Engineer: A lone tyrosine stands out in the largely helical site on our target, a bacterial cation transport regulator.

The target reads: MPYKTIKDLPEGVQHVLPHHAQEIYRAAYNNAHSQYFKKDTRRDPEDSLEEICHRVAWGAVKVVYRKNAQGKWVEK

The starting nanobody reads: QVQLQESGGGLVQAGDSLRLSCAASGRTSNIVFEGWFRQAPGKEREFVAASMWNTGIGDSVKGRFTISRNNAKNTVYLQMNSLKPEDTAVYYCVALGLRGKYDGDRVGPETYWGQGTQVTVSS

Predicted starting complex, target first:
């Protein structure tokens, strides 16, 4: 399910990520959702579309942000 | 599986504009995130901009740089305006792509980097 605003993101994401990282998360999630919804039907149906989209969204956040020694997410 | 080729770098004067291109080839249908980083001599790599259906811009270049995409050409562009000497860096295109089938790629997406294009801004 695509997220219309960052306020629709999972509470865990909103709690731990700074605002800009939440924007990246949402954009990457929605992009992956759109791509996989339209992609090759040979995809294995056993995987949750939502689960993969969350994995992609975190991947995109980690390209831009890192978790510091205090456990806070900061821009690289 | 994905190759990224940057172009458009060069030597310009402060205040000038420059447009970088990043052409993607290979398994481009698996790309789910694209963006730009830069690295100045002696500094760590810095986020510049991300191009997803909803774009993001790094704080250091906000208001001066914009990012866009031509889906038909699998090319992302970084428009750099009001360039400053501190923008001097090697600019890298980055892409996040899935490695295989949806089910078999549970390890997560793979990050691909281009070779970089040099941008030098003289005062």

Analyst: Every structure and binding effect here is computed, not measured. Numbering runs sequentially along each chain, not by an antibody scheme. Each mutant is compared with the baseline, the best design so far.

Engineer: In the binder's CDR3, Tyr102 rests against target Arg43 and Asp47, and Arg106 grazes target Arg55. Should tyrosine 102 to aspartate, with arginine 106 to glutamate, go into affinity maturation?

Analyst: Optional; predicted binding seems unaffected, so the baseline stays. The mutant has no reliable pose, leaving it unclear whether either acid finds a target arginine.

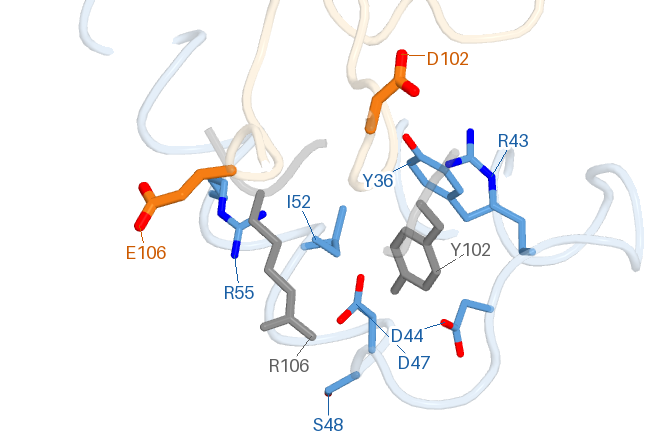
Tyrosine 102 to aspartate and arginine 106 to glutamate, overlaid on the baseline pose near target Arg43, Asp47 and Arg55, with old side chains gray, new ones orange and target residues blue. Each close-up shows one of several predicted models, with close polar atoms joined by dashes; the text follows the consensus of the predictions, so the two can differ.

Engineer: CDR3's Leu96 lies on target Gly59 and Ala60. What is your verdict on leucine 96 to glutamate?

Analyst: Unfavourable; predicted binding goes down. No dependable pose emerges, but that flat, nonpolar patch probably offers nothing to offset burying a charge.

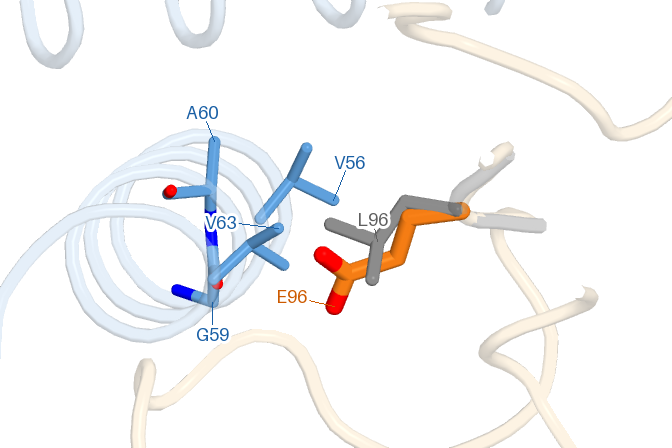
Leucine 96 to glutamate, overlaid on the baseline pose near target Gly59 and Ala60.

Engineer: CDR1's Phe33 covers target Ala60 and Val63, while CDR3's Pro109 skims target Arg55 and Val56. Does phenylalanine 33 to isoleucine, with proline 109 to glutamine, strengthen or weaken binding?

Analyst: The pair is predicted to weaken it. The pose is uncertain, and neither change can be blamed separately.

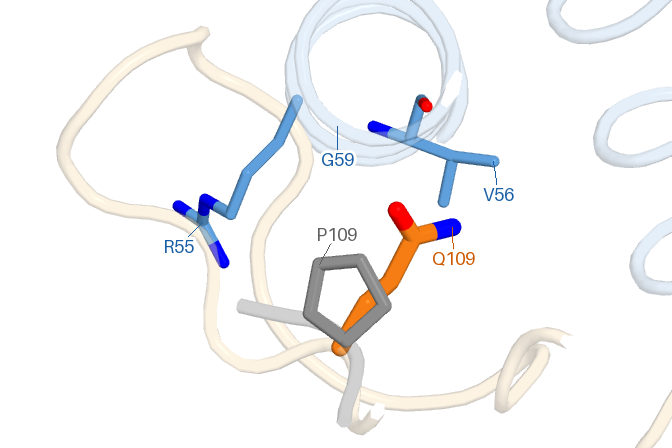
Proline 109 to glutamine, overlaid on the baseline pose near target Arg55, Val56 and Gly59.

Engineer: CDR1's Ser29 brushes target Gln35 and Lys39. Would serine 29 to alanine bind less well than the baseline?

Analyst: No, about as well in the prediction, so it isn't kept. Ala29 makes no steady contact, and the pose shifts. Binder Lys101 gains a salt bridge to target Asp44, while binder Phe33 and Met52 lose packing on target alanines, perhaps an even trade.

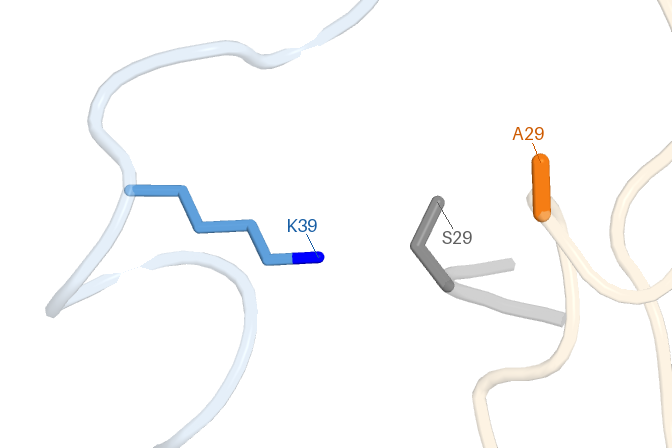
Serine 29 to alanine, with target Lys39.

Engineer: CDR1's Val32 sits against target Val56. Is valine 32 to alanine likely to hurt?

Analyst: No, the predicted interaction stays about the same, as does the baseline. Ala32 meets target Tyr36 in a shifted pose, with binder Phe37 moving from target Val63 to Ile24. A small nonpolar residue seems tolerable here, though the fit changes.

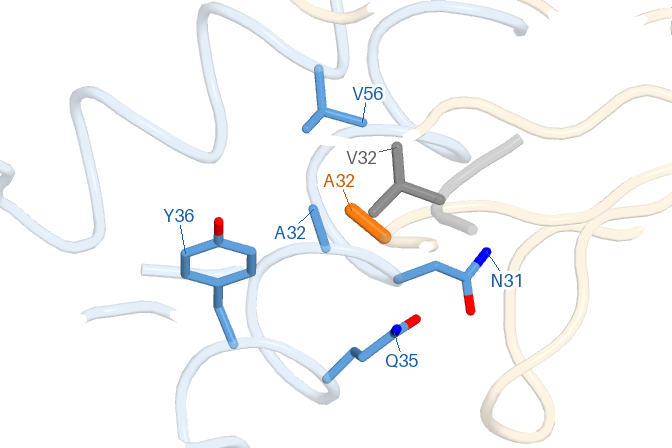
Valine 32 to alanine, near target Tyr36 and Val56.

Engineer: Binder Val32 and Phe33 together cover target Val56, Ala60 and Val63. Does valine 32 to arginine, with phenylalanine 33 to leucine, make the association less stable?

Analyst: Yes, it is predicted to be less stable, with no trustworthy pose. A long, charged arginine may suit this nonpolar surface poorly, but the leucine could also contribute.

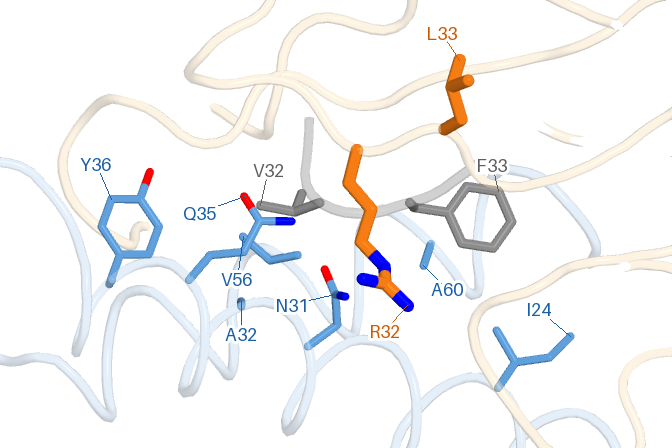
Valine 32 to arginine and phenylalanine 33 to leucine, overlaid on the baseline pose near target Val56 and Ala60.

Engineer: CDR2's Gly56 has only a glancing contact with target His20. Should glycine 56 to phenylalanine go into maturation?

Analyst: Yes; it is predicted to boost binding and becomes the baseline. The ring settles on target Glu23 and Ile24, probably covering surface that glycine leaves bare. Binder Val107 also gains packing on target Ile52, although binder Arg106 comes near the like charge of target Arg55.

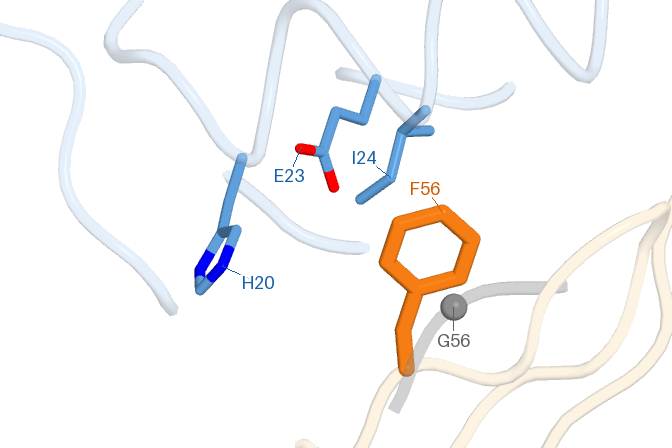
Glycine 56 to phenylalanine, near target His20, Glu23 and Ile24.

Engineer: Binder Ile31 hydrogen-bonds through backbone to target Gln35, and Val32 now nestles among target Ala28, Asn31, Ala32 and Val56. What is your verdict on isoleucine 31 to histidine with valine 32 to serine?

Analyst: Strongly unfavourable; predicted binding falls sharply, and the pose is unresolved. Serine may be too polar for that niche, but its effect can't be separated from histidine's.

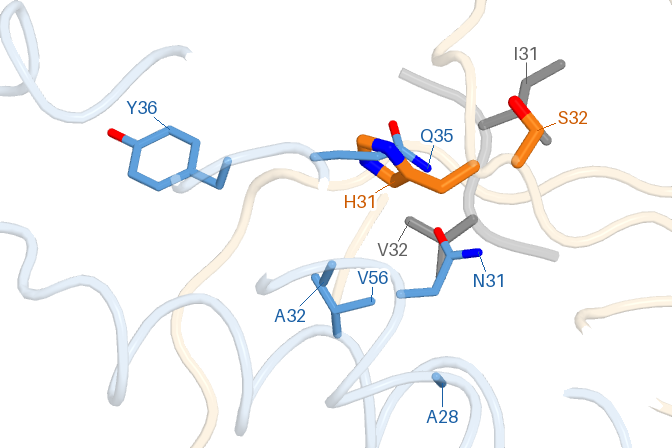
Isoleucine 31 to histidine and valine 32 to serine, overlaid on the baseline pose near target Asn31, Gln35 and Val56.

Engineer: In that same niche, does valine 32 to glutamine alone strengthen or weaken binding?

Analyst: It is predicted to weaken it greatly. No convincing pose appears, but a longer, polar side chain plausibly fits badly between the target's alanines and valine.

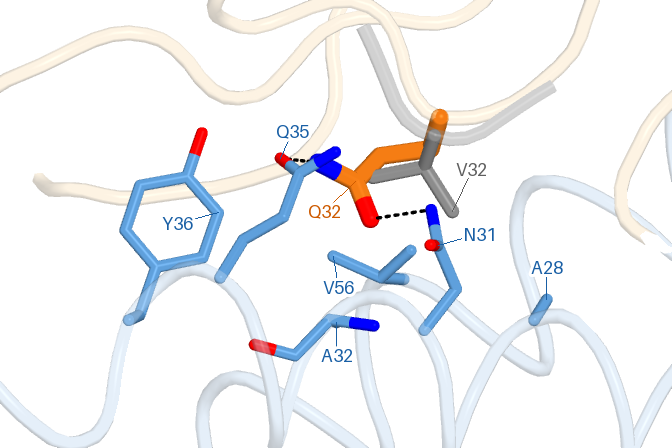
Valine 32 to glutamine, near target Ala28, Ala32 and Val56.

Engineer: Binder Val32 occupies that niche, and Phe56 rests on target Glu23 and Ile24. Would valine 32 to proline, with phenylalanine 56 to tyrosine, bind less well?

Analyst: Yes, far less well by prediction, and without a credible pose. Proline could distort CDR1, or tyrosine's hydroxyl could be awkward to accommodate; this mutant can't distinguish them.

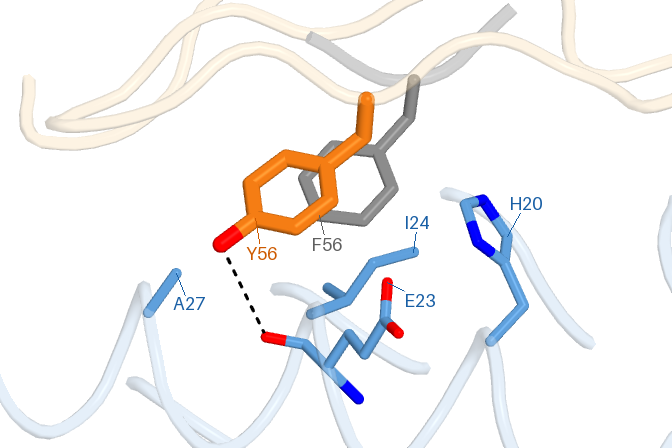
Phenylalanine 56 to tyrosine, near target His20, Glu23 and Ile24.

Engineer: Binder Phe33 contacts target Ala60 and Val63, and CDR2's Met52 contacts target Ile24, Ala27 and Ala28. Is phenylalanine 33 to methionine, with methionine 52 to leucine, likely to hurt?

Analyst: No, it is expected to help, and both changes join the baseline. Met33 keeps the same partners, and Leu52 stays on the alanines. Binder Val32 gains a backbone hydrogen bond to target Asn31, and framework Phe47 reaches target Lys76. The nonpolar shapes may fit better, but credit belongs to the pair.

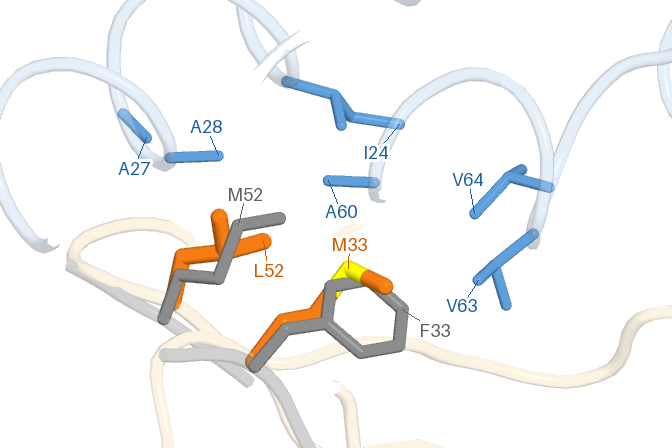
Phenylalanine 33 to methionine and methionine 52 to leucine, near target Ala27, Ala28, Ala60 and Val63.

Engineer: CDR2's Trp53 leans on target Asn30. Does tryptophan 53 to threonine make the association less stable?

Analyst: No, the modelled association becomes more stable, and this becomes the baseline. Thr53 only grazes target Ala27, and binder Val32 loses its new hydrogen bond. Those contacts don't explain the gain; perhaps less bulk lets the neighbours settle.

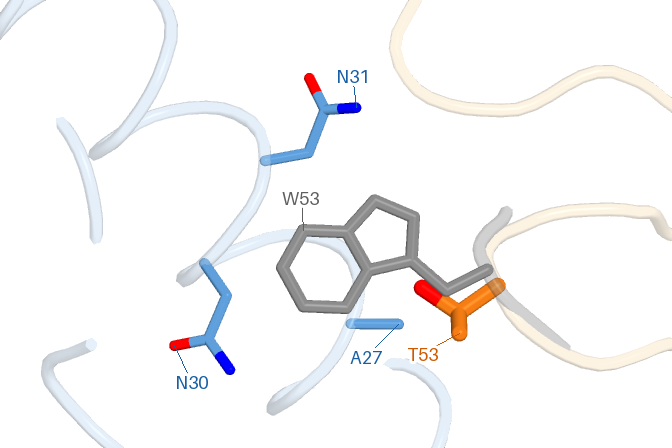
Tryptophan 53 to threonine, near target Ala27, Asn30 and Asn31.

Engineer: The binder's own Asn30, in CDR1, skims target Gln35. Should asparagine 30 to glycine go into maturation?

Analyst: Optional; predicted binding is flat, and the baseline stands. Glycine makes the same faint contact, suggesting this side chain contributes little.

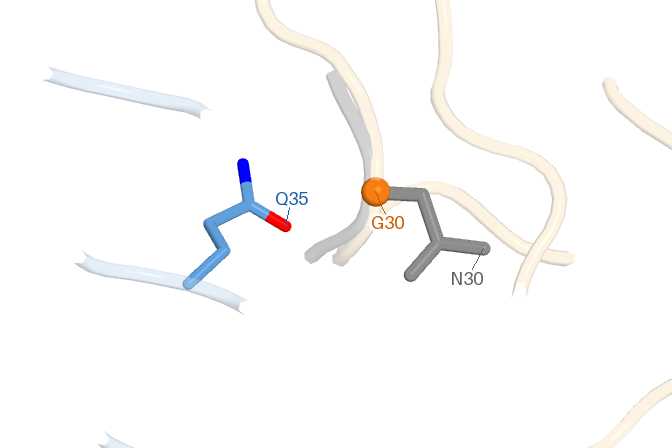
Asparagine 30 to glycine, near target Gln35.

Engineer: In this baseline, binder Val32 touches target Ala28, Asn31 and Val56. What is your verdict on valine 32 to glutamine here?

Analyst: Unfavourable; predicted binding goes down. Gln32 hydrogen-bonds to target Asn31 and Gln35 and still meets Val56, but no longer packs against Ala28. The new bonds apparently don't repay the loss of a compact nonpolar fit.

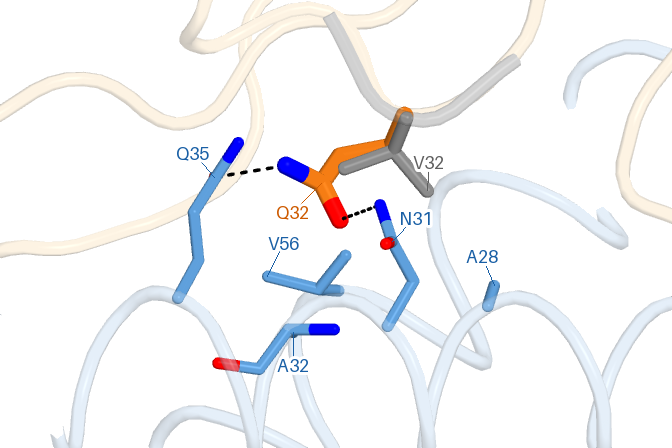
Valine 32 to glutamine, near target Asn31, Gln35 and Val56.

Engineer: Binder Pro109 now lies against target Arg55, Val56 and Gly59. Does proline 109 to leucine strengthen or weaken binding?

Analyst: It is predicted to weaken it. Leucine keeps only target Val56, while binder Val32, Val94 and Leu98 lose packing on target Ala28, Val63 and Tyr36, respectively. Proline's rigid ring probably helps hold CDR3 in shape.

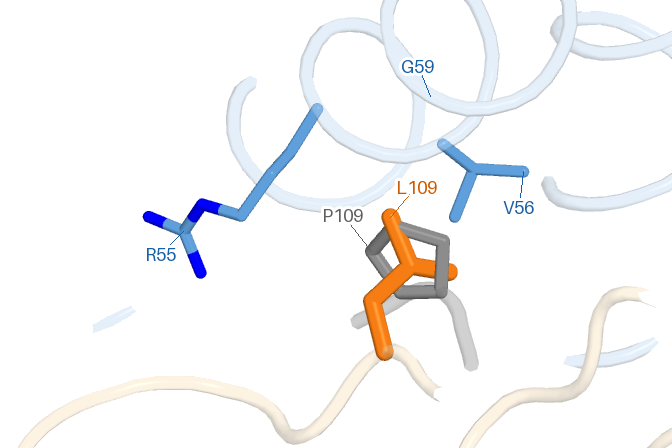
Proline 109 to leucine, near target Arg55, Val56 and Gly59.

Engineer: Binder Thr53 just reaches target Ala27. Would threonine 53 to phenylalanine bind less well?

Analyst: Yes, less well in the prediction, even though the ring packs against target Ala27 and binder Val32 regains its backbone bond to target Asn31. Threonine outdoes both aromatics, so bulk here may carry a cost the contacts don't reveal.

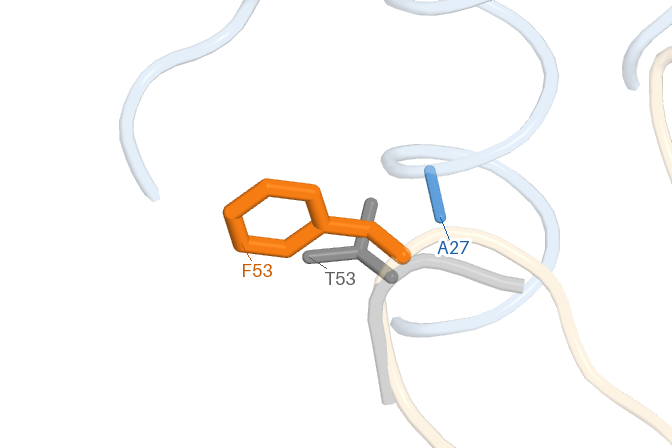
Threonine 53 to phenylalanine, near target Ala27.

Engineer: Which design is best overall?

Analyst: The one carrying glycine 56 to phenylalanine, phenylalanine 33 to methionine, methionine 52 to leucine and tryptophan 53 to threonine. It is predicted to bind far better than the start, with moderate confidence in its interface.

Its sequence is: QVQLQESGGGLVQAGDSLRLSCAASGRTSNIVMEGWFRQAPGKEREFVAASLTNTFIGDSVKGRFTISRNNAKNTVYLQMNSLKPEDTAVYYCVALGLRGKYDGDRVGPETYWGQGTQVTVSS

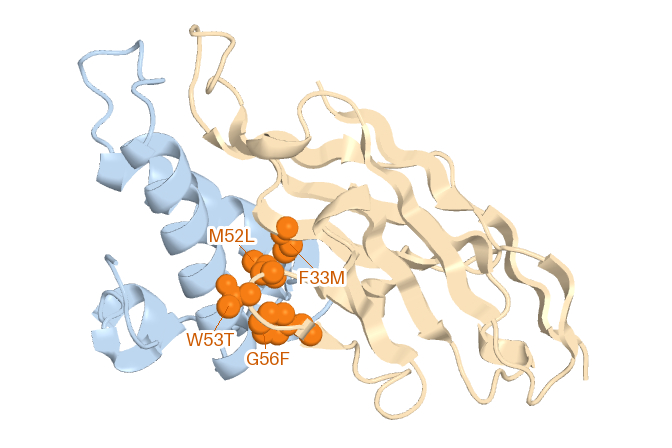
The whole final complex, with the target pale blue, the binder pale orange and side chains that differ from the start as orange spheres.

Engineer: So what does this target want from a binder?

Analyst: The predictions favor well-fitted nonpolar side chains across its helices. Binder Phe56 covers target His20, Glu23 and Ile24, with Leu52 alongside on target Ile24, Ala27 and Ala28. Compact Val32 fits against target Ala28, Asn31 and Val56. Binder Met33 and Leu96 cover the stretch from target Gly59 to Val64, and Pro109 seems to brace CDR3.

Other contacts are modelled but not probed by any mutant. Framework Phe37 and Phe47 cover target Val63, Val64 and Lys76, while binder Leu98 and Val107 flank the site's tyrosine, Tyr36.

On the binder, the predictions favor a small residue such as threonine at 53, and disfavor aromatics there, long polar side chains at 32, an acid at 96 and replacing Pro109. Extra hydrogen bonds or contacts do not by themselves mean better predicted binding.